# Minibinder variants against an ATP-binding protein from Actinomycetes

Target ATP-binding protein: MEILTGEGLIYTRPRSGRIVAESVSTQVRNNESRRPRAVIVGGYAGSGKTEFGRILARETRWAMLDKDTITRSIVDAALVQLGSSMQDRESGIYLETIRPAEYECLEAAMQENIQCGVSTIVTAPFLREFNQRGWFERTAASLAAVGADLSVVWVQCDADSMYSYVKRRGAIRDTWKLNHWKEYIDGGVNVNFRPPWPHTIIANNRDSEPLQLQTKEFLHTLAK

Starting binder: MSESEEAELRKKNRQKRRKVYSKLLKESQEQDRKYPIGSDENKKYLEEFKGLLEILEEVRDEE

Predicted complex (target, then binder):
């Protein structure tokens, strides 16, 4: 940006400094008067759903709420505490108590931003939610009650691409998956999954369009 | 391809997978208990435990 003074900025953009300043002011006014949007982004671990969410946040300046980022420290503390007791740290306790609390925390944070007029991007697997009858209707109704729109996004990734991304990440938590990849994929991953209600697919295979281009296309569909 | 026998086989496969991952979770927990909380070894096994939980969540029974 060559000129940053207020009146100079208006007149220094090529062909239309006034138009640039009016466009910025109009976008700010339009964003303030526009219905806020919640963009709920799901995908398998390793699909690139969080990377898509971050790209979208950088392009829009919307709030970025990633489940693991928000809940990790509390979940870690809870798991350590369970491991230090005589009681079993069974999968049922996580699935029935800790996981629901994570998603409740995530939704509460989303709702707070939306009620303040801040469009919000939410990233998590959403596998249970996107297979639960009624989830979309309840979520859309809750957002509509506060004057907000909903976009549902699924980041789709084939097994070979997902393997490459998980291997490149090199996280200790992925050790079992990487050593038993066929078992993992065959055991429950549906690479062709799609949410059963209105949604956008973001394709993140190694030969897919770059996520940045798909993000711009997604945003273009929202401007309609 | 939907049939009562296929649905029962899918249910049996999910139950079998849950048992496998539950056993792995227990073994991981036993390993992390051997080390002081906050040690490098404890942190390593906690990360492995979280990875197994993630997989188990993906194979839960549908309702």
């Amino acid at each position: 940006m060559e000129i940053l003074t207020g009146e100079g900025l208006i007149y220094t953009r090529p062909r239309s400094g006034r138009i640039v300043a009016e466009s910025v002011s109009t976008q700010v006014r339009n964003n303030e008067s526009r219905r806020p949007r919640a963009v709920i982004v799901g995908g398998y671990a390793g699909s690139g759903k969080t990377e898509f969410g971050r790209i979208l946040a950088r392009e829009t300046r919307w709030a970025m709420l990633d489940k693991d980022t928000i809940t990790r420290s509390i979940v870690d503390a809870a798991l350590v505490q369970l491991g230090s007791s005589m009681q079993d740290r069974e999968s049922g306790i996580y699935l029935e108590t800790i996981r629901p609390a994570e998603y409740e925390c995530l939704e509460a944070a989303m709702q707070e931003n939306i009620q303040c007029g801040v469009s919000t991007i939410v990233t998590a697997p959403f596998l249970r939610e996107f297979n639960q009858r009624g989830w979309f209707e309840r979520t859309a109704a809750s957002l509509a009650a506060v004057g907000a729109d909903l976009s549902v996004v699924w980041v789709q990734c084939d097994a070979d691409s997902m393997y490459s991304y998980v291997k490149r990440r090199g996280a200790i938590r992925d050790t079992w998956k990487l050593n038993h990849w066929k078992e993992y994929i065959d055991g429950g991953v549906n690479v062709n999954f799609r949410p059963p209600w209105p949604h956008t697919i973001i394709a993140n295979n190694r030969d897919s369009e770059p996520l940045q281009l798909q993000t711009k296309e997604f945003l273009h569909t929202l401007a309609k | 391809m939907s049939e009562s026998e296929e649905a029962e086989l899918r249910k049996k496969n999910r139950q079998k997978r849950r048992k496998v991952y539950s056993k792995l979770l227990k073994e991981s927990q036993e390993q992390d208990r051997k080390y002081p909380i906050g040690s490098d070894e404890n942190k390593k096994y906690l990360e492995e435990f979280k990875g197994l939980l993630e997989i188990l969540e993906e194979v839960r029974d549908e309702e």

All structures and binding outcomes described here were computed, and none was measured in an experiment.

## Asp32 to Phe and Glu62 to Asn

The binder mutant combining Asp32 to Phe with Glu62 to Asn was predicted to bind more tightly than the starting design. In helix 1, Asp32 had formed a salt bridge with target Arg89, whereas Phe32 lay against target Val80 and Gly83, a patch suited to a nonpolar ring. Position 62, in helix 2, made no steady target contact in either form. The contacts pointed to Phe32, but neither mutation was tested alone. Both were carried forward in the baseline, the best design so far.

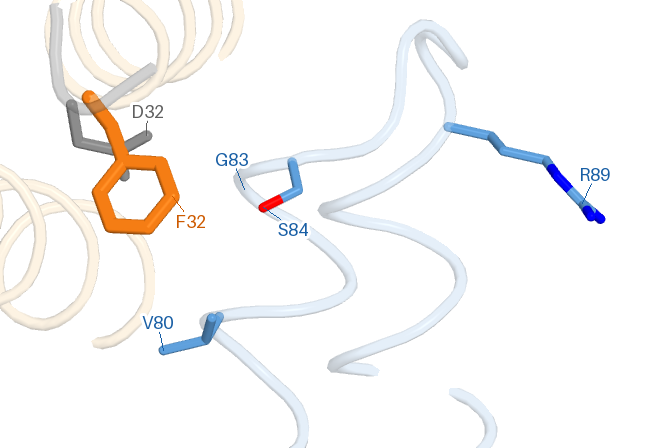
Asp32 to Phe, with the old side chain in gray, the new one in orange, and target Val80, Gly83 and Arg89 in blue. These views use one predicted model apiece and draw its polar contacts as dashes; the description keeps to bonds found in a majority of the models.

## Arg17 to Tyr and Gln29 to Met

Changing Arg17 to Tyr and Gln29 to Met in helix 1 left predicted binding about the same. Tyr17 still touched target Glu183 and Gly187 but lacked the salt bridge to Glu183. Met29 gave up a hydrogen bond to the backbone of target Leu82 and reached Glu90. Neither mutation was kept.

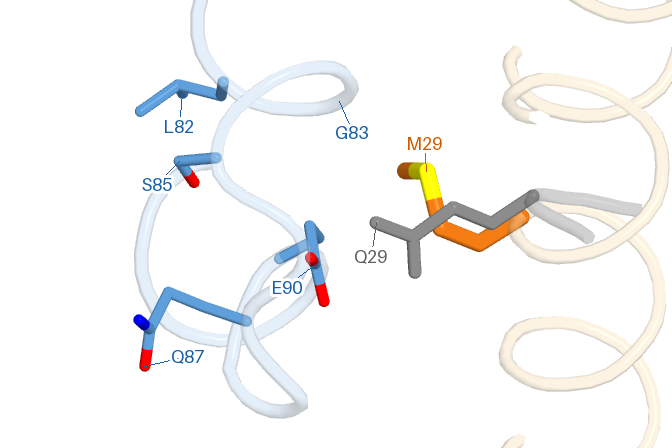
Gln29 to Met, with target Leu82, Gly83 and Glu90.

## Arg10 to Asn and Glu47 to Gln

With Arg10 to Asn and Glu47 to Gln, the mutant was predicted to bind much like the baseline, which was retained. Position 10, in helix 1, had no steady partner before or after. In helix 2, Gln47 stayed against target Ile172 and also met Arg173, without evident benefit.

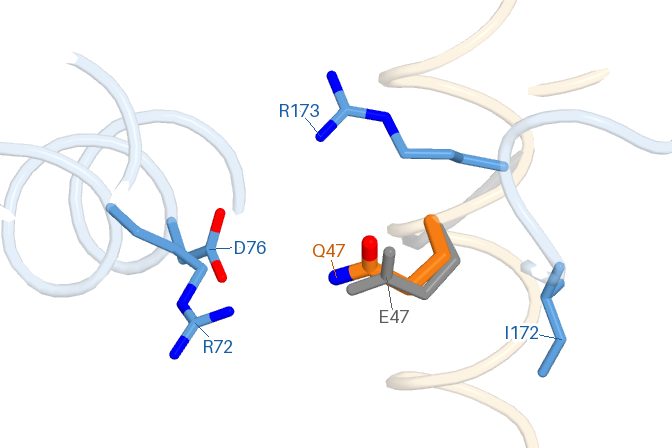
Glu47 to Gln, with target Asp76, Ile172 and Arg173.

## Leu46 to Ile, Glu47 to Lys and Leu56 to Tyr

The helix 2 mutations Leu46 to Ile, Glu47 to Lys and Leu56 to Tyr together weakened predicted binding and were dropped. Leu46 had rested on target Leu79, while the β-branched Ile46 only grazed Val80. Lys47 and Tyr56 kept their target partners, Ile172 and Leu95 respectively. Poorer hydrophobic packing at position 46 was a plausible cause, though it was not isolated.

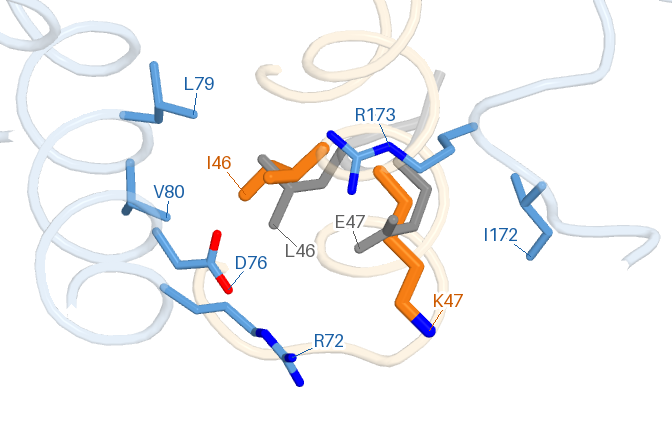
Glu47 to Lys and Leu46 to Ile, with target Leu79, Val80 and Ile172.

## Arg17 to Ala

The Arg17 to Ala mutant was predicted to bind far more tightly and became the baseline. Alanine kept the contact with target Gly187 and surrendered the salt bridge to Glu183. Further along helix 1, binder Val20 and Tyr21 gained contact with target His180, and Tyr21 hydrogen-bonded to its backbone. A small side chain may have let the helix settle closer to the target, which would also fit the lack of gain in the mutant with bulky Tyr17.

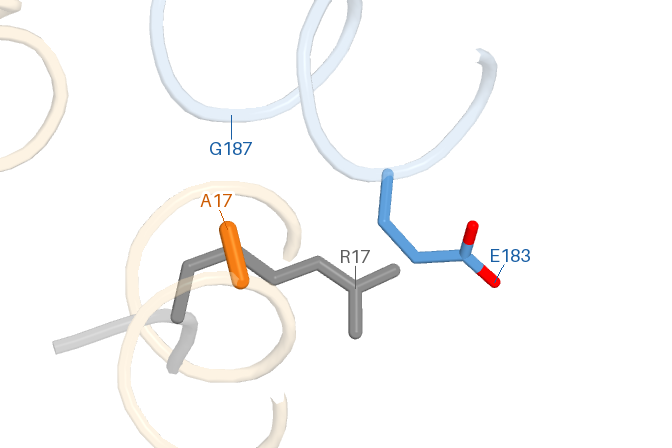
Arg17 to Ala, with target Glu183 and Gly187.

## Asn13 to Met, Glu48 to Lys and Leu52 to Phe

Much weaker binding was predicted for Asn13 to Met, Glu48 to Lys and Leu52 to Phe, so none was kept. In helix 2, Glu48 had lain against target Trp176 and hydrogen-bonded to it. Lysine cannot accept a hydrogen bond from the indole, and it met target Ile172 instead. Met13 and Phe52 remained on target Asp186 and Trp176 respectively, but binder Val20 and Tyr21 lost their hold on target His180. The losses at both Trp176 and His180 may have contributed.

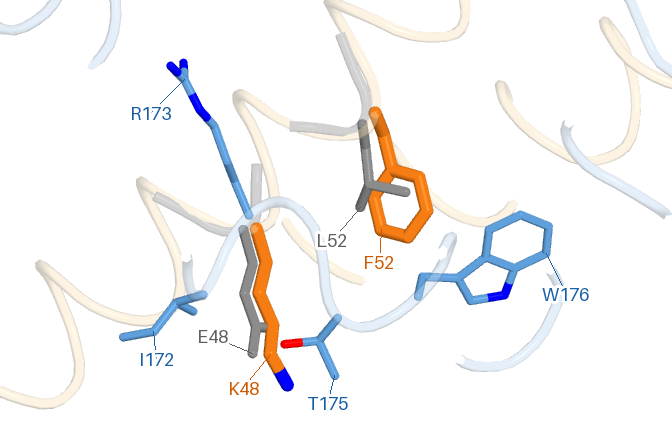
Glu48 to Lys and Leu52 to Phe, with target Ile172 and Trp176.

## Lys50 to Asp

Reversing a helix 2 charge with Lys50 to Asp made little difference to predicted binding, and the baseline stood. Lysine had paired with target Asp76 while sitting near the like charges of Arg72 and Arg173. Aspartate formed salt bridges with those arginines instead, and both side chains touched target Leu79. This patch of mixed charge appeared to accept either sign.

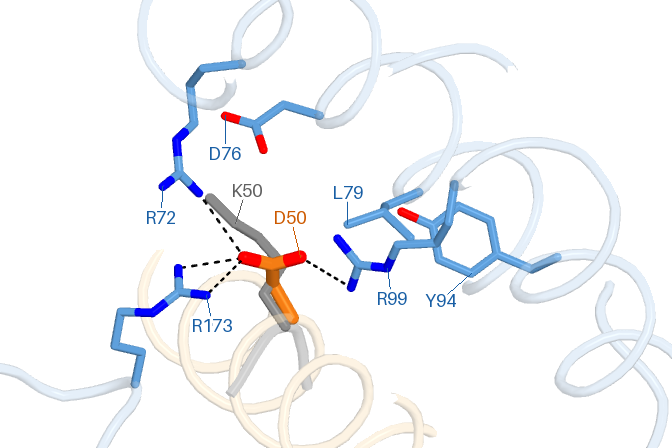
Lys50 to Asp, with target Arg72, Asp76, Leu79 and Arg173.

## Ile55 to Leu

Ile55 to Leu gave a mutant predicted to bind more weakly, and it was set aside. This helix 2 position kept target Tyr184 but exchanged Lys177 for Trp176. Binder Val20 and Tyr21 also parted from target His180, suggesting that a change in branching alone could disturb how the other helix sat.

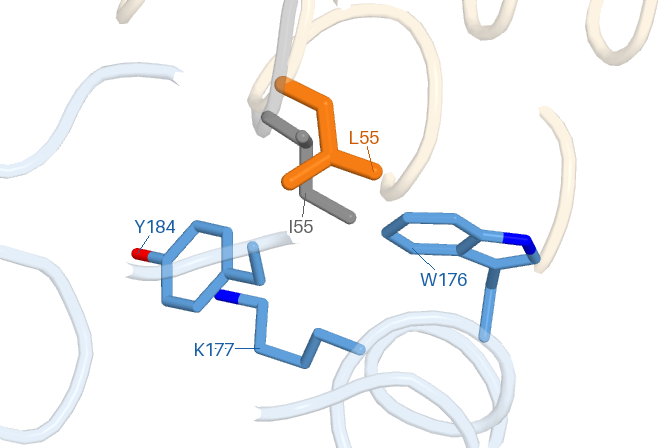
Ile55 to Leu, with target Trp176, Lys177 and Tyr184.

## Arg33 to Leu, Glu47 to Trp and Lys50 to Asn

The combination of Arg33 to Leu, Glu47 to Trp and Lys50 to Asn was predicted to bind far more weakly and was discarded. In helix 1, Leu33 could not reproduce the arginine's hydrogen bonds to the target backbone at Gly83 and Met86. Asn50 replaced the salt bridge to target Asp76 with a hydrogen bond and left Leu79. Trp47 stayed on target Ile172, while neighboring binder Glu48 lost target Trp176. The cost could not be assigned to any one mutation.

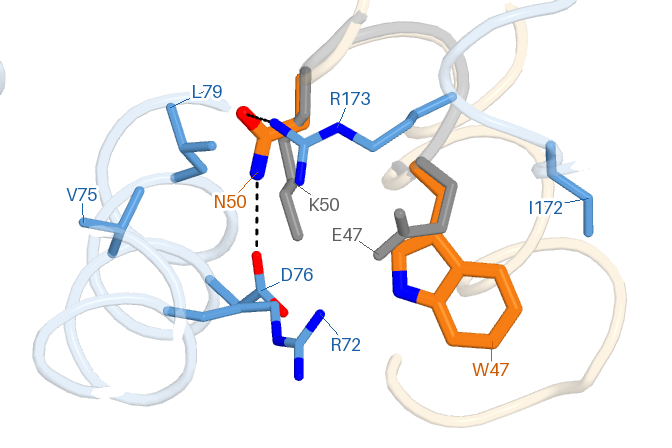
Lys50 to Asn and Glu47 to Trp, with target Asp76, Leu79 and Ile172.

## Ser22 to Trp, Leu52 to Tyr and Asp61 to Trp

When Ser22 to Trp, Leu52 to Tyr and Asp61 to Trp were combined, predicted binding fell sharply, and the baseline was retained. Trp22 reached target Ser91, and Tyr52 stayed on target Trp176. Near the end of helix 2, Trp61 touched target Leu127 and Arg128 but forfeited the salt bridge to the latter. Helix 1 again lost target His180. Both mutants with an aromatic residue at position 52 shared that loss, hinting at crowding there, although each carried other mutations.

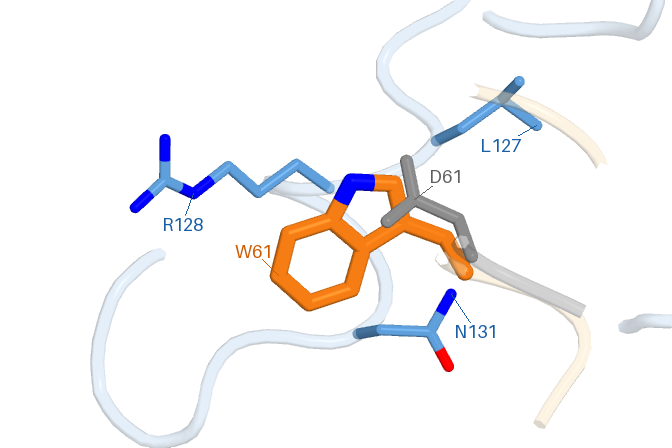
Asp61 to Trp, with target Leu127, Arg128 and Asn131.

## Tyr21 to Phe

Tighter binding was predicted for Tyr21 to Phe, which joined the baseline. Without its hydroxyl, this helix 1 residue lost the hydrogen bond to the backbone of target His180, and it also left Trp176. The ring still lay against target His180, Glu183 and Tyr184. Its packing therefore seemed to matter more than the hydrogen bond, which may not have repaid the cost of removing water from the hydroxyl.

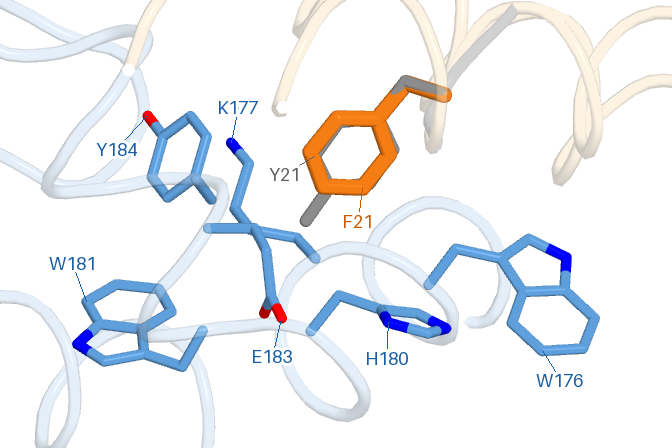
Tyr21 to Phe, with target Trp176, His180, Glu183 and Tyr184.

## Leu24 to Gly

The Leu24 to Gly mutant was predicted to bind about as tightly as the baseline and was not adopted. Leucine had rested against target Trp176, which glycine scarcely reached. Binder Phe21 and Glu27, also in helix 1, gained contact with that ring, perhaps compensating for the missing side chain and for a lost hydrogen bond from binder Glu48.

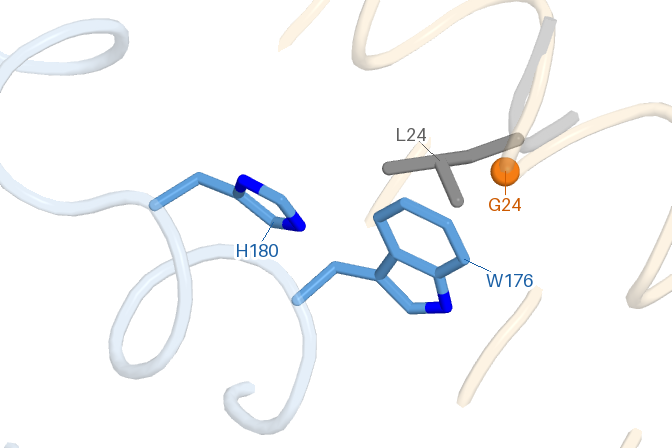
Leu24 to Gly, with target Trp176 and His180.

## Asn13 to His, Val59 to Ile and Asn62 to Leu

Asn13 to His, Val59 to Ile and Asn62 to Leu produced no clear change in predicted binding and were not kept. His13 remained on target Asp186, and Ile59, like valine, only brushed target Gly187 and Gly188. In this baseline, Asn62 hydrogen-bonded to the backbone of target Gly187. Leu62 traded that bond for added contact with target Val189 and Asn190, while binder Glu58 lost its hydrogen bond to target Ala45. The gains and losses may have cancelled.

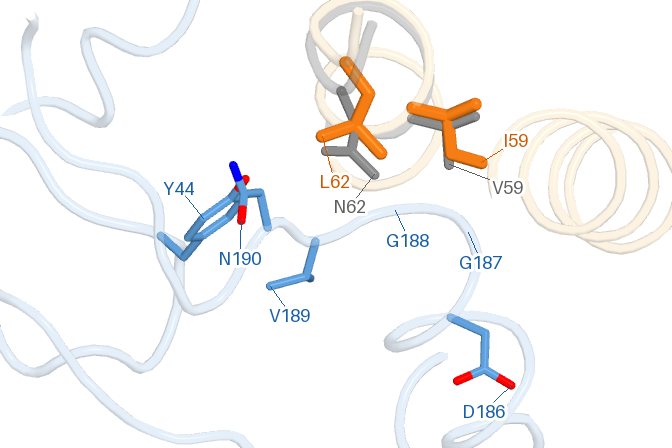
Asn62 to Leu and Val59 to Ile, with target Gly187, Gly188, Val189 and Asn190.

## Arg14 to Lys

With Arg14 to Lys in helix 1, the binder was predicted to bind more weakly, so arginine stayed. Both side chains made only glancing contact with target Gly187. Binder Arg60 lost contact with target Arg128 but also escaped nearby like charges. The contacts did not clearly explain the result.

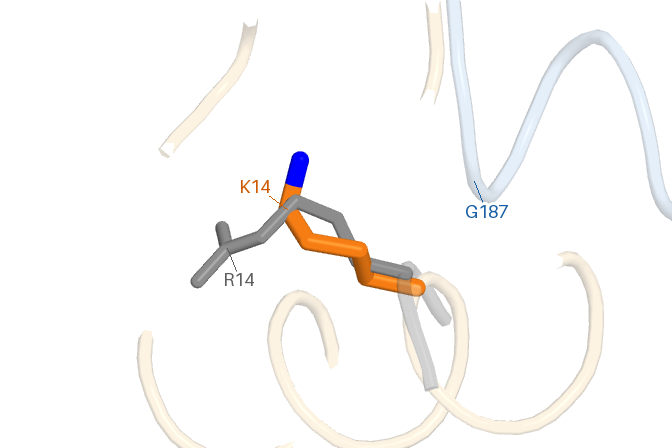
Arg14 to Lys, with target Gly187.

## Leu24 to Gly, Phe49 to Ile and Glu58 to Tyr

The mutant carrying Leu24 to Gly, Phe49 to Ile and Glu58 to Tyr was predicted to bind more tightly and became the baseline. In helix 2, Tyr58 preserved the glutamate's contacts with target Tyr44, Leu127 and Tyr184 and its hydrogen bond to the Ala45 backbone. It lost a hydrogen bond to Tyr184, but its ring added packing against target Ala45, Pro125 and Gly188.

Gly24 hardly reached target Trp176, which binder Phe21 and Ile55 now touched, and position 49 lost a marginal contact with target Leu79. Better filling of the pocket by Tyr58 was the likeliest explanation, although that mutation was never tested alone.

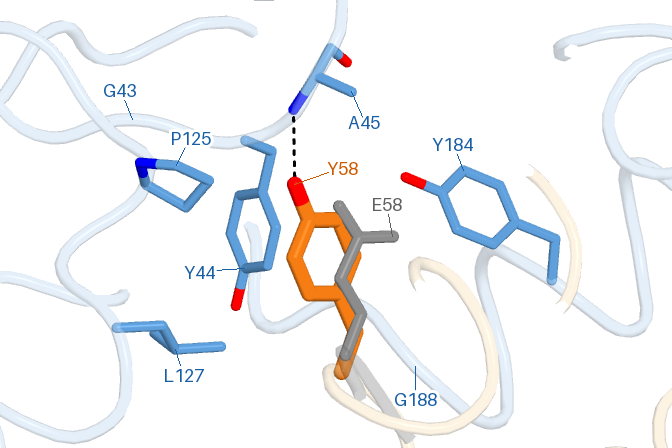
Glu58 to Tyr, with target Tyr44, Ala45, Pro125, Leu127 and Tyr184.

## Lys44 to His

After Lys44 to His in helix 2, predicted binding was essentially unchanged, and lysine was retained. Both residues leaned on target Ile172 and no other contact shifted, suggesting that lysine's charge mattered little here.

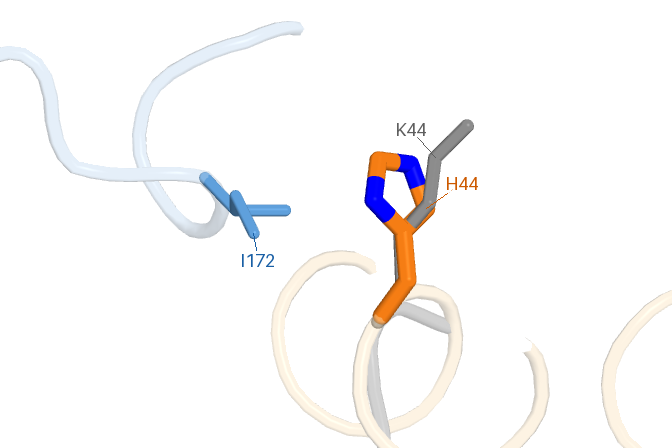
Lys44 to His, with target Ile172.

## Glu54 to Tyr and Glu57 to Tyr

The helix 2 pair Glu54 to Tyr and Glu57 to Tyr weakened predicted binding and was dropped. Glu54 had formed salt bridges with target Arg173 and Lys177, and Glu57 with target Arg99. Tyr54 instead met target Ala45 and Pro125, while Tyr57 hydrogen-bonded to target Arg99 and, through its backbone, to Arg128. The new contacts apparently did not make up for the lost charge pairing.

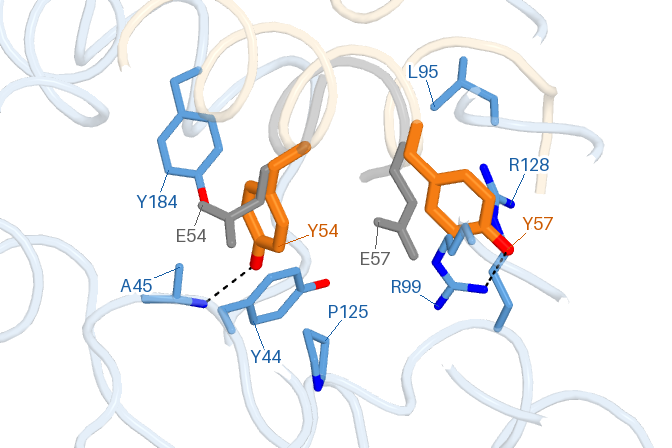
Glu57 to Tyr and Glu54 to Tyr, with target Ala45, Arg99, Pro125 and Arg128.

## Glu47 to Gln

On its own, Glu47 to Gln left predicted binding level with the baseline and was not carried forward. Glutamine kept the contacts with target Ile172 and Arg173 and removed a negative charge near target Asp76, so that repulsion probably carried little net cost.

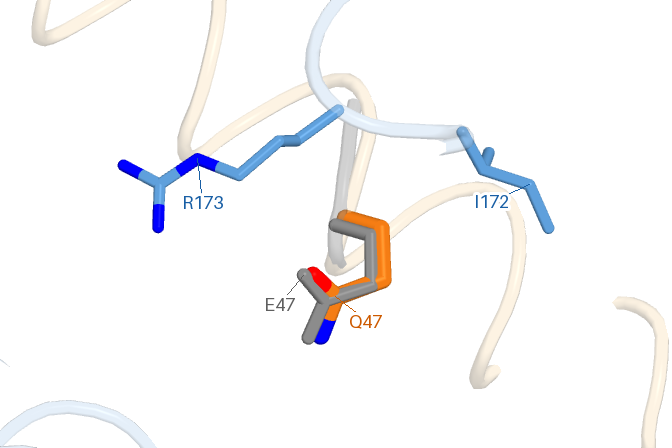
Glu47 to Gln, with target Ile172 and Arg173.

## The best design and what the predictions favor

The best design carried Arg17 to Ala, Tyr21 to Phe, Leu24 to Gly, Asp32 to Phe, Phe49 to Ile, Glu58 to Tyr and Glu62 to Asn. It was predicted to bind far more tightly than the starting binder, with a confidently modelled interface.

Final binder: MSESEEAELRKKNRQKARKVFSKGLKESQEQFRKYPIGSDENKKYLEEIKGLLEILEYVRDNE

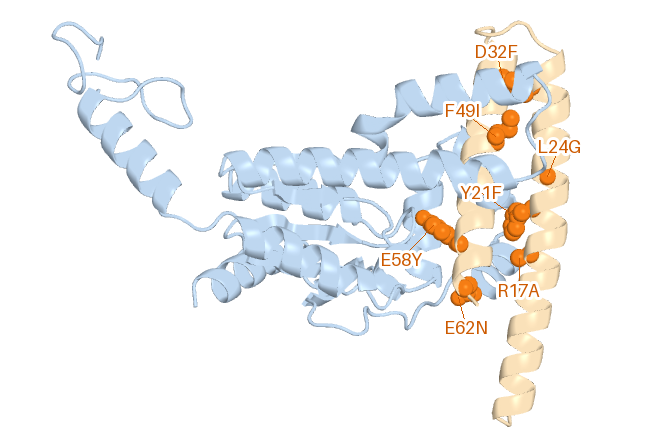
The final complex, with the target in pale blue, the binder in pale orange and side chains that differ from the start as orange spheres.

In helix 1, the predictions favored a small residue at position 17, facing target Gly187, and phenylalanine at 21, against target His180, Glu183 and Tyr184. Single mutations supported both. Combined mutants also pointed to a nonpolar ring at 32, over target Val80, and to keeping arginine at 33.

In helix 2, they favored leucine at 46 against target Leu79, glutamate at 48 and leucine at 52 against target Trp176, isoleucine at 55 beside target Tyr184, and tyrosine at 58 in the pocket by target Tyr44 and Pro125. Acidic residues at 54, 57 and 61 complemented the target's basic side chains. Among these positions, only 55 was tested alone. Position 50 accepted either charge, and 44 and 47 tolerated modest polar changes.

The predictions disfavored lysine at 14, leucine at 55, and combinations that placed aromatic rings at 52 or in place of the salt-bridging acids. Every mutant that cost helix 1 its contact with target His180 was predicted to bind more weakly, so that contact appeared worth preserving.